# Side-chain changes in an antibody Fv modelled against a very-short-patch-repair endonuclease

The surface covered by this antibody Fv combines helices, a short run of β-strand and neighbouring loops, with acidic side chains lying near aromatic and aliphatic ones. It belongs to a very-short-patch-repair endonuclease from Eubacteriales. All structures and outcomes here are computed predictions of interface quality, and none has been checked by experiment.

Target sequence: MDRKFNSNLVENSRELRKNLTKEERHLWYDFLKDYSVRFKRQKIIGKYIVDFYCASASLVIELDGSQHFEDEAIEYDNSRTEYLEEFGLHILRIPNIEINTNFDNVCEYIDAVVQSRL

Starting heavy and light variable domains: VH: QVQLQQSGPGLVKPSQTLSLTCGISGDSVSNTKAAWNWLRQSPSRGLEWLGRTYYRSRWKNDYAVSMKSRITINPDTSRNQFSLQLNSVTPEDTAVYYCARSPNVKRPQYDLGLEVWGRGTLVTVSS VL: QSVLTQPPSASGTPGQRVTISCSGSSSNIRFGSVNWYQQVPGKPPKLLIYYNNRRASGVSDRFSGSKSGTSASLAISGLQSEDEADYYCEAKDEVLNSVVFGGGTKLTVL

Predicted structure:
Amino acid sequence: MDRKFNSNLVENSRELRKNLTKEERHLWYDFLKDYSVRFKRQKIIGKYIVDFYCASASLVIELDGSQHFEDEAIEYDNSRTEYLEEFGLHILRIPNIEINTNFDNVCEYIDAVVQSRL
Amino acid sequence: QVQLQQSGPGLVKPSQTLSLTCGISGDSVSNTKAAWNWLRQSPSRGLEWLGRTYYRSRWKNDYAVSMKSRITINPDTSRNQFSLQLNSVTPEDTAVYYCARSPNVKRPQYDLGLEVWGRGTLVTVSS
Amino acid sequence: QSVLTQPPSASGTPGQRVTISCSGSSSNIRFGSVNWYQQVPGKPPKLLIYYNNRRASGVSDRFSGSKSGTSASLAISGLQSEDEADYYCEAKDEVLNSVVFGGGTKLTVL
Repeated sequence: MDRKFNSNLVENSRELRKNLTKEERHLWYDFLKDYSVRFKRQKIIGKYIVDFYCASASLVIELDGSQHFEDEAIEYDNSRTEYLEEFGLHILRIPNIEINTNFDNVCEYIDAVVQSRL
Repeated sequence: QVQLQQSGPGLVKPSQTLSLTCGISGDSVSNTKAAWNWLRQSPSRGLEWLGRTYYRSRWKNDYAVSMKSRITINPDTSRNQFSLQLNSVTPEDTAVYYCARSPNVKRPQYDLGLEVWGRGTLVTVSS
Repeated sequence: QSVLTQPPSASGTPGQRVTISCSGSSSNIRFGSVNWYQQVPGKPPKLLIYYNNRRASGVSDRFSGSKSGTSASLAISGLQSEDEADYYCEAKDEVLNSVVFGGGTKLTVL
């Protein structure tokens, strides 16, 4: 069981890159791919696969399809966030609606956060 | 009901260390769902968050970037309190200092507010 | 200067609705949450509104919060004399990696 977990994660990461959401494709191809600071897509970090990862800024960016964070959603995110933070990572969550309706502001926000962490 | 009781000297000389303590009743400083904050307020700068301590797998601190070189916040589990030490003070550090409890929310973009406050301690930095 | 900008004062008469604005940026308000505090002279701040629009325990439903873009608003309906106080907005700033406050708004009830 546990030995197959890592090989399944690698295979799933490759499949996920093939099946990116519209918003993930937009952020990658229209900003992050050619950004001055290197990002990777669908990066494996421990037992999780994260949407976008910047090693030099110790930063993870995740796109979120949920429009609300109820107390239950906050608890779920807490477990994932706590795990990733133990790797020394900062996590930004960006609602998909902002990618679709506010893209330039999202890009400015990401740039400001990346630069503050270099 | 959680209550916070502050103590420490109200007068500190320039270049010395400001030290304050916040006692906790009705909760534990090691409560993993809480974070323990220090703030200050002055007429010239208004409300300023200084930093916090909390337990998340281990003891962690967050410090305001402007304060990071001079500030230390420590828990004391045996006395159920937490402290502020601010080094190399100047008259610009004169303020009312507050301790406050917030939820320990692990989402980096969210802040659910400072729900419980101490009464405040006026600290004057003067020769 | 405060990272979050508030008008230095506001006023209204009993029974009126008043609003207090808080202007920020993408590094704090747009992609984060806003909290509001009331401070009566000589007392510590008191949490009124958290997570943009949720009232803290024991806070009257005359107080409400909202957020749009890089701005947030505190509204007080049915204004009463005891509402005369200083009001502060607050958010986490991701660039500064710090909790930041507005400069405060002194509300006068005429």

Residues are numbered sequentially along each chain, not by an antibody numbering scheme. Antibody residues are marked heavy or light. Each candidate is made from, and compared with, the best design so far.

## 1. Heavy p.Gly113Trp

Heavy Gly113, in CDR-H3, has no steady contact with the target. With tryptophan in its place, the candidate scores about level with the starting design, which is kept.

The tryptophan finds no lasting partner either. Nearby, heavy Gln109 gains a hydrogen bond to target Tyr109, heavy Tyr110 gains one to the backbone of target Arg93, and heavy Arg107 no longer lies close to that arginine. These adjustments bring no net benefit.

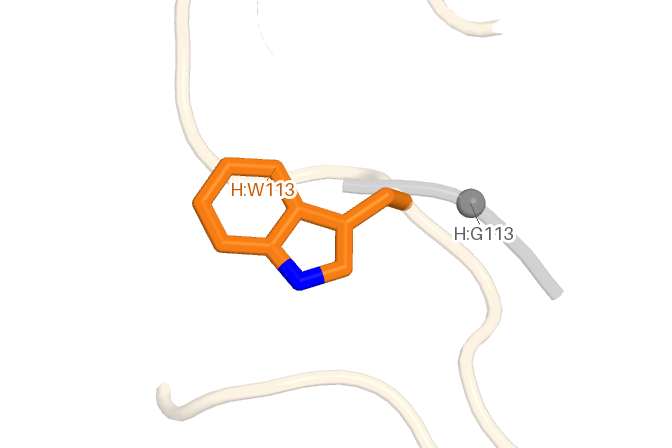
Heavy p.Gly113Trp, with the old residue in gray and the new in orange; target residues, blue in the close-ups, are too distant to appear here. Throughout, dashed lines are the polar contacts of just the one model drawn; the text counts only contacts that most of the models share.

## 2. Light p.Glu94Tyr

In CDR-L3, light Glu94 hydrogen-bonds to target His90 and rests against target Leu92 and Tyr109. The tyrosine candidate scores far below the starting design and is dropped.

The complex cannot be modelled with confidence, so new contacts cannot be assigned. A carboxylate is a good acceptor for a histidine, and the bulkier ring probably cannot reproduce that bond in the same space.

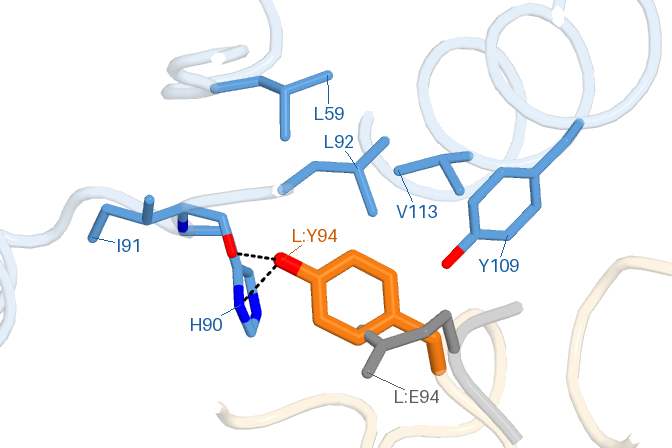
Light p.Glu94Tyr near target His90, Leu92 and Tyr109.

## 3. Light p.Arg54Ser

Light Arg54, in CDR-L2, forms a salt bridge with target Glu70. Serine here scores below the starting design, so arginine stays.

No reliable binding arrangement emerges. Serine is short and uncharged, and the likely cost is the loss of a long, positive side chain able to reach this acidic loop.

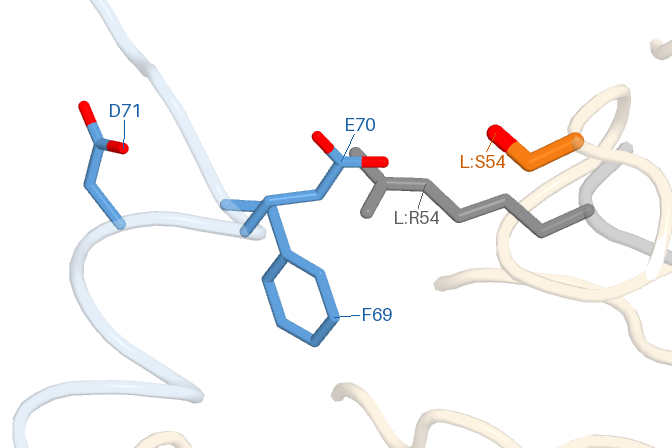
Light p.Arg54Ser beside target Phe69, Glu70 and Asp71.

## 4. Light p.Phe31Val

The ring of light Phe31, in CDR-L1, lies against target Glu98, Val106 and Tyr109. Exchanging it for valine puts the score far below that of the starting design, and the change is discarded.

The placement of the antibody becomes uncertain. Valine keeps the hydrophobic character but lacks the reach and flat face of the ring, which suggests that hydrophobicity alone is insufficient.

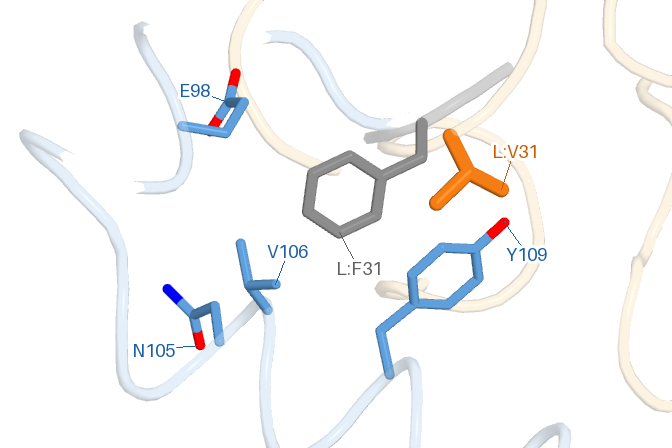
Light p.Phe31Val, overlaid on the earlier pose, with target Glu98, Asn105, Val106 and Tyr109.

## 5. Light p.Phe31Arg

Arginine now replaces the same phenylalanine and its packing against target Glu98, Val106 and Tyr109. This candidate scores far below the starting design and is not retained.

Again the model settles on no trustworthy pose. Arginine is long and could in principle pair with target Glu98, but its charged tip is probably a poor match for the nonpolar surface around Val106.

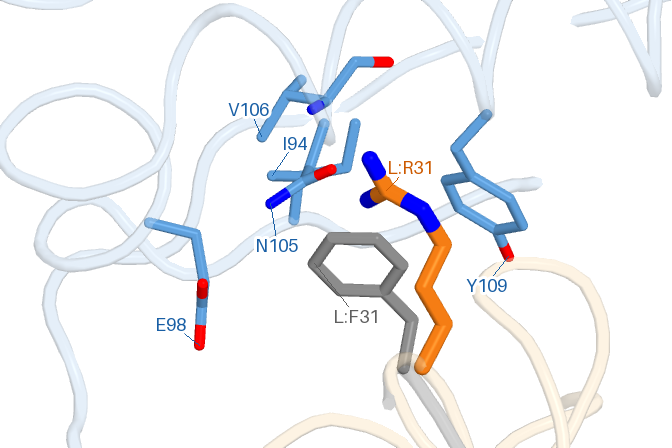
Light p.Phe31Arg, overlaid on the earlier pose, with target Ile94, Glu98, Val106 and Tyr109.

## 6. Light p.Phe31Asn

This change puts a small, neutral amide where light Phe31 meets target Glu98, Val106 and Tyr109. The score falls far below the starting design's, and phenylalanine remains.

The resulting model is too uncertain to read for contacts. Taken together, valine, arginine and asparagine suggest that this patch needs both size and a nonpolar face, although no other aromatic residue is tested.

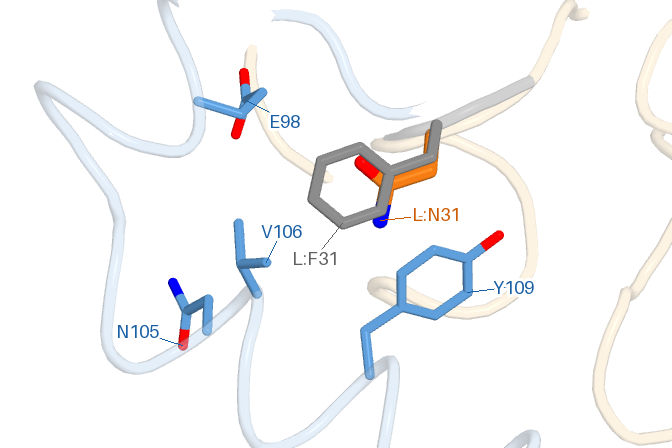
Light p.Phe31Asn among target Glu98, Asn105, Val106 and Tyr109.

## 7. Heavy p.Ser57Arg

Heavy Ser57, in CDR-H2, makes a hydrogen bond to target Glu82. The arginine candidate scores about the same as the starting design and is not carried forward.

Arginine only grazes target Glu82 and Glu86. Opposite charges on an exposed surface need not form a firm pair, and these loose contacts appear to do no more than offset the lost hydrogen bond.

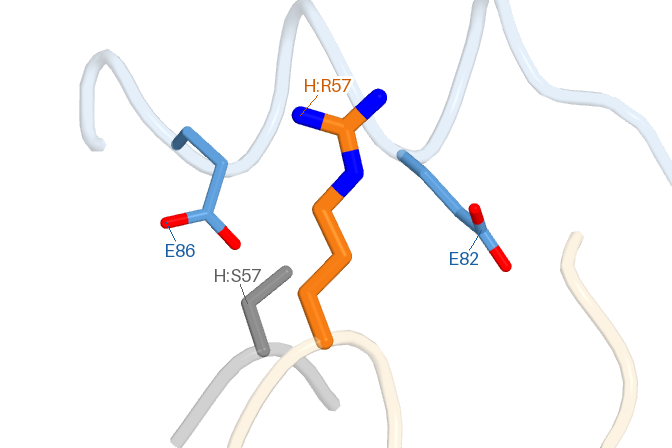
Heavy p.Ser57Arg near target Glu82 and Glu86.

## 8. Heavy p.Arg107Thr

In CDR-H3, heavy Arg107 leans on target Phe69 and sits close to the like charge of target Arg93. With threonine, the candidate scores far above the starting design and becomes the best design so far.

Heavy Thr107 packs against target Ala73 and Arg93, and hydrogen-bonds to the Ala73 backbone, including through its own main chain. Heavy Thr32, Lys33 and Asn104 also come to rest on target Tyr76. A compact, neutral residue plausibly removes repulsion and lets the loop fit more closely. Charge relief may be only part of the reason, since candidate 1 also separates the arginines without benefit.

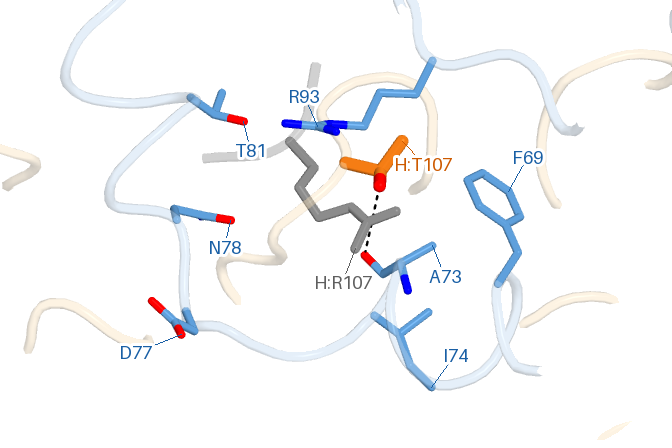
Heavy p.Arg107Thr with target Phe69, Ala73, Ile74 and Arg93.

## 9. Heavy p.Gly113Trp

Heavy Gly113 still lacks a steady target contact in the Thr107 design, where tryptophan is now introduced. The candidate scores below the best design so far and is set aside.

The tryptophan again has no stable partner, but the antibody shifts on the target. Heavy Lys106 gains a salt bridge to target Glu85 while heavy Lys60 loses one, and heavy Pro108 meets target Arg93. Heavy Thr32 and Lys33 leave target Tyr76. The added bulk may disturb the new loop arrangement, so that a previously neutral change now carries a cost.

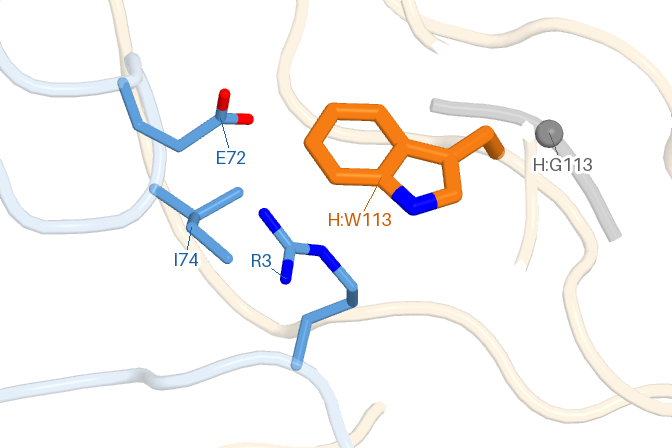
Heavy p.Gly113Trp with target Arg3, Glu72 and Ile74.

## 10. Light p.Arg30Gly

Light Arg30, next to Phe31 in CDR-L1, lies against target Asn105. Glycine scores far below the best design so far, and arginine is kept.

The glycine backbone hydrogen-bonds to target Asn102. New packing joins light Ser26 to target Glu108, light Phe31 to target Ile94, and heavy Tyr110 to target Pro95. However, heavy Thr107 loses its main-chain bond to target Ala73, heavy Val105 leaves target Ile74, and heavy Thr32 leaves target Tyr76. Removing the side chain may loosen CDR-L1, with effects that spread across the interface.

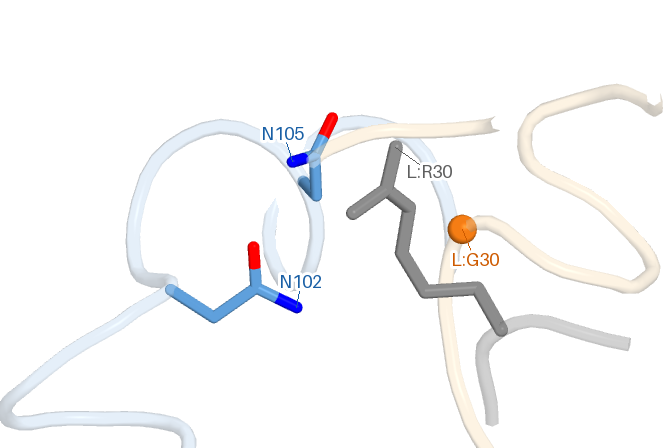
Light p.Arg30Gly near target Asn102 and Asn105.

## 11. Heavy p.Tyr110Asp

Heavy Tyr110, in CDR-H3, covers target Phe69 and Ala73. The aspartate candidate comes in below the best design so far and is not adopted.

Aspartate makes no lasting contact. The main-chain bonds from heavy Lys106 to target Glu75 and from heavy Thr107 to target Ala73 disappear, as does the packing of heavy Val105 on target Ile74. A short acid probably cannot replace a ring against nonpolar residues, particularly in an already acidic stretch of the target.

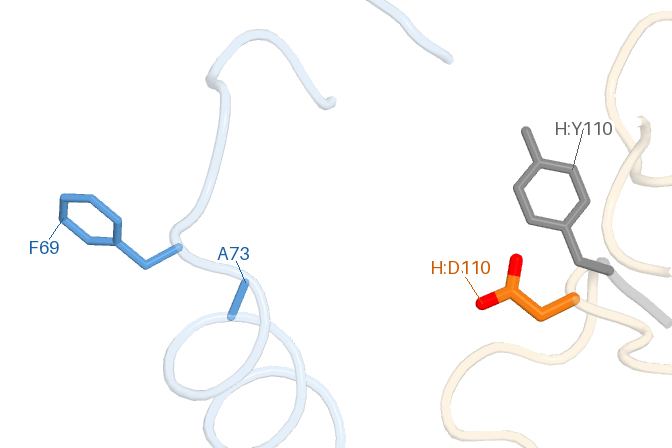
Heavy p.Tyr110Asp beside target Phe69 and Ala73.

## 12. Light p.Glu94Tyr

In the Thr107 design, light Glu94 still bonds to target His90 and contacts Leu92 and Tyr109. Tyrosine at this position scores far below the best design so far and is rejected.

As in candidate 2, no dependable pose is found. The improved heavy loop apparently cannot compensate for losing the glutamate.

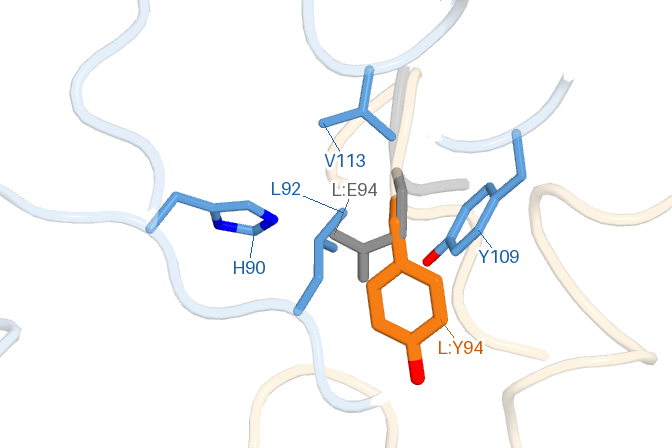
Light p.Glu94Tyr with target His90, Leu92, Tyr109 and Val113.

## 13. Light p.Ser33Tyr

Light Ser33, in CDR-L1, has no steady contact with the target. Tyrosine lifts the score above the Thr107 design, making this candidate the best design so far.

The tyrosine itself gains no stable target contact. Heavy Lys106 now packs against target Thr81 and forms a salt bridge with Glu85, while heavy Pro108 meets target Ile91. Heavy Arg56 gives up its bridge to target Glu85, and heavy Thr32 and Lys33 leave target Tyr76. The ring may act indirectly by shaping neighbouring loops. The contacts do not explain the gain, since candidate 9 shows some of the same exchanges and scores lower.

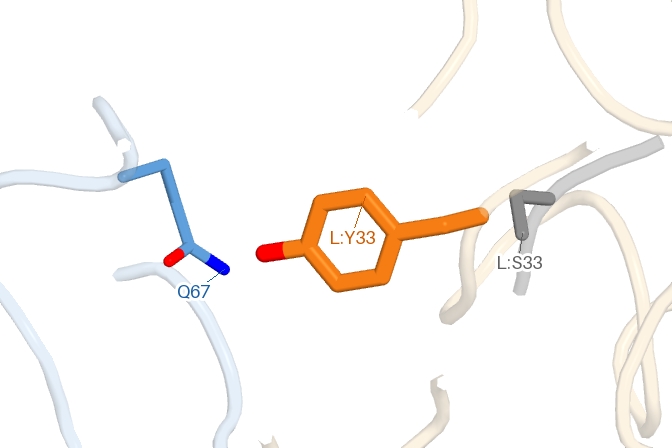
Light p.Ser33Tyr near target Gln67.

## 14. Light p.Glu94Phe

Phenylalanine replaces light Glu94, which bonds to target His90 and packs against Leu92 and Tyr109. The candidate scores far below the best design so far, leaving glutamate in place.

The docking arrangement is again uncertain. Rings with and without a hydroxyl fare similarly, which points to excess bulk, loss of the carboxylate, or both.

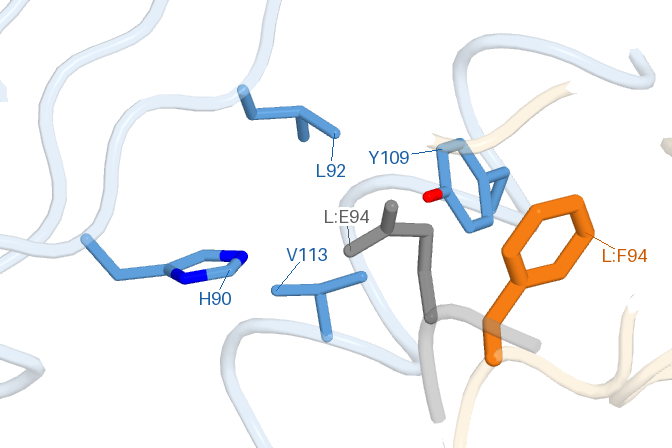
Light p.Glu94Phe with target His90, Leu92, Tyr109 and Val113.

## The best design overall

The best design carries heavy p.Arg107Thr and light p.Ser33Tyr. It scores far above the start, and its interface is predicted with confidence.

Final sequences: VH: QVQLQQSGPGLVKPSQTLSLTCGISGDSVSNTKAAWNWLRQSPSRGLEWLGRTYYRSRWKNDYAVSMKSRITINPDTSRNQFSLQLNSVTPEDTAVYYCARSPNVKTPQYDLGLEVWGRGTLVTVSS VL: QSVLTQPPSASGTPGQRVTISCSGSSSNIRFGYVNWYQQVPGKPPKLLIYYNNRRASGVSDRFSGSKSGTSASLAISGLQSEDEADYYCEAKDEVLNSVVFGGGTKLTVL

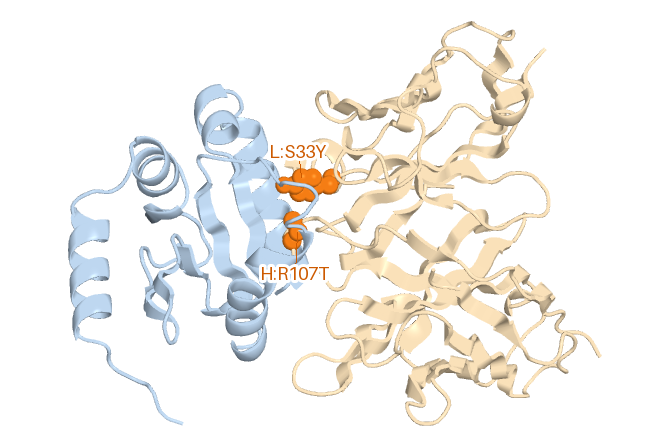
The final complex, with the target pale blue, the antibody pale orange and the changed side chains as orange spheres.

## What the predictions favor

On the light chain, the predictions favor a large nonpolar ring at position 31, against target Glu98, Asn105, Val106 and Tyr109, and glutamate at 94, bonded to target His90. Arginine at light 54 suits the acidic loop, pairing with target Asp71 in the final model. Light Val95 covers target Ala112 and Val113, and light Tyr50 and Tyr51 meet target Ile74, although these residues are never varied.

On the heavy chain, Arg56 and Lys106 pair with target Glu82 and Glu85, while Pro108 and Gln109 lie along the target strand from Ile91 to Arg93. These too are untested, and an extra positive charge at heavy 57 adds nothing. Small, neutral threonine is favored at heavy 107 and tyrosine at light 33, though neither is among the final model's main contacts.

The predictions argue against arginine at heavy 107 beside target Arg93, aromatic rings at light 94, and small or charged replacements for light Phe31. They also disfavor stripping the arginines from light 30 or 54, exchanging heavy Tyr110 for aspartate, and adding tryptophan at heavy 113 once Thr107 is present.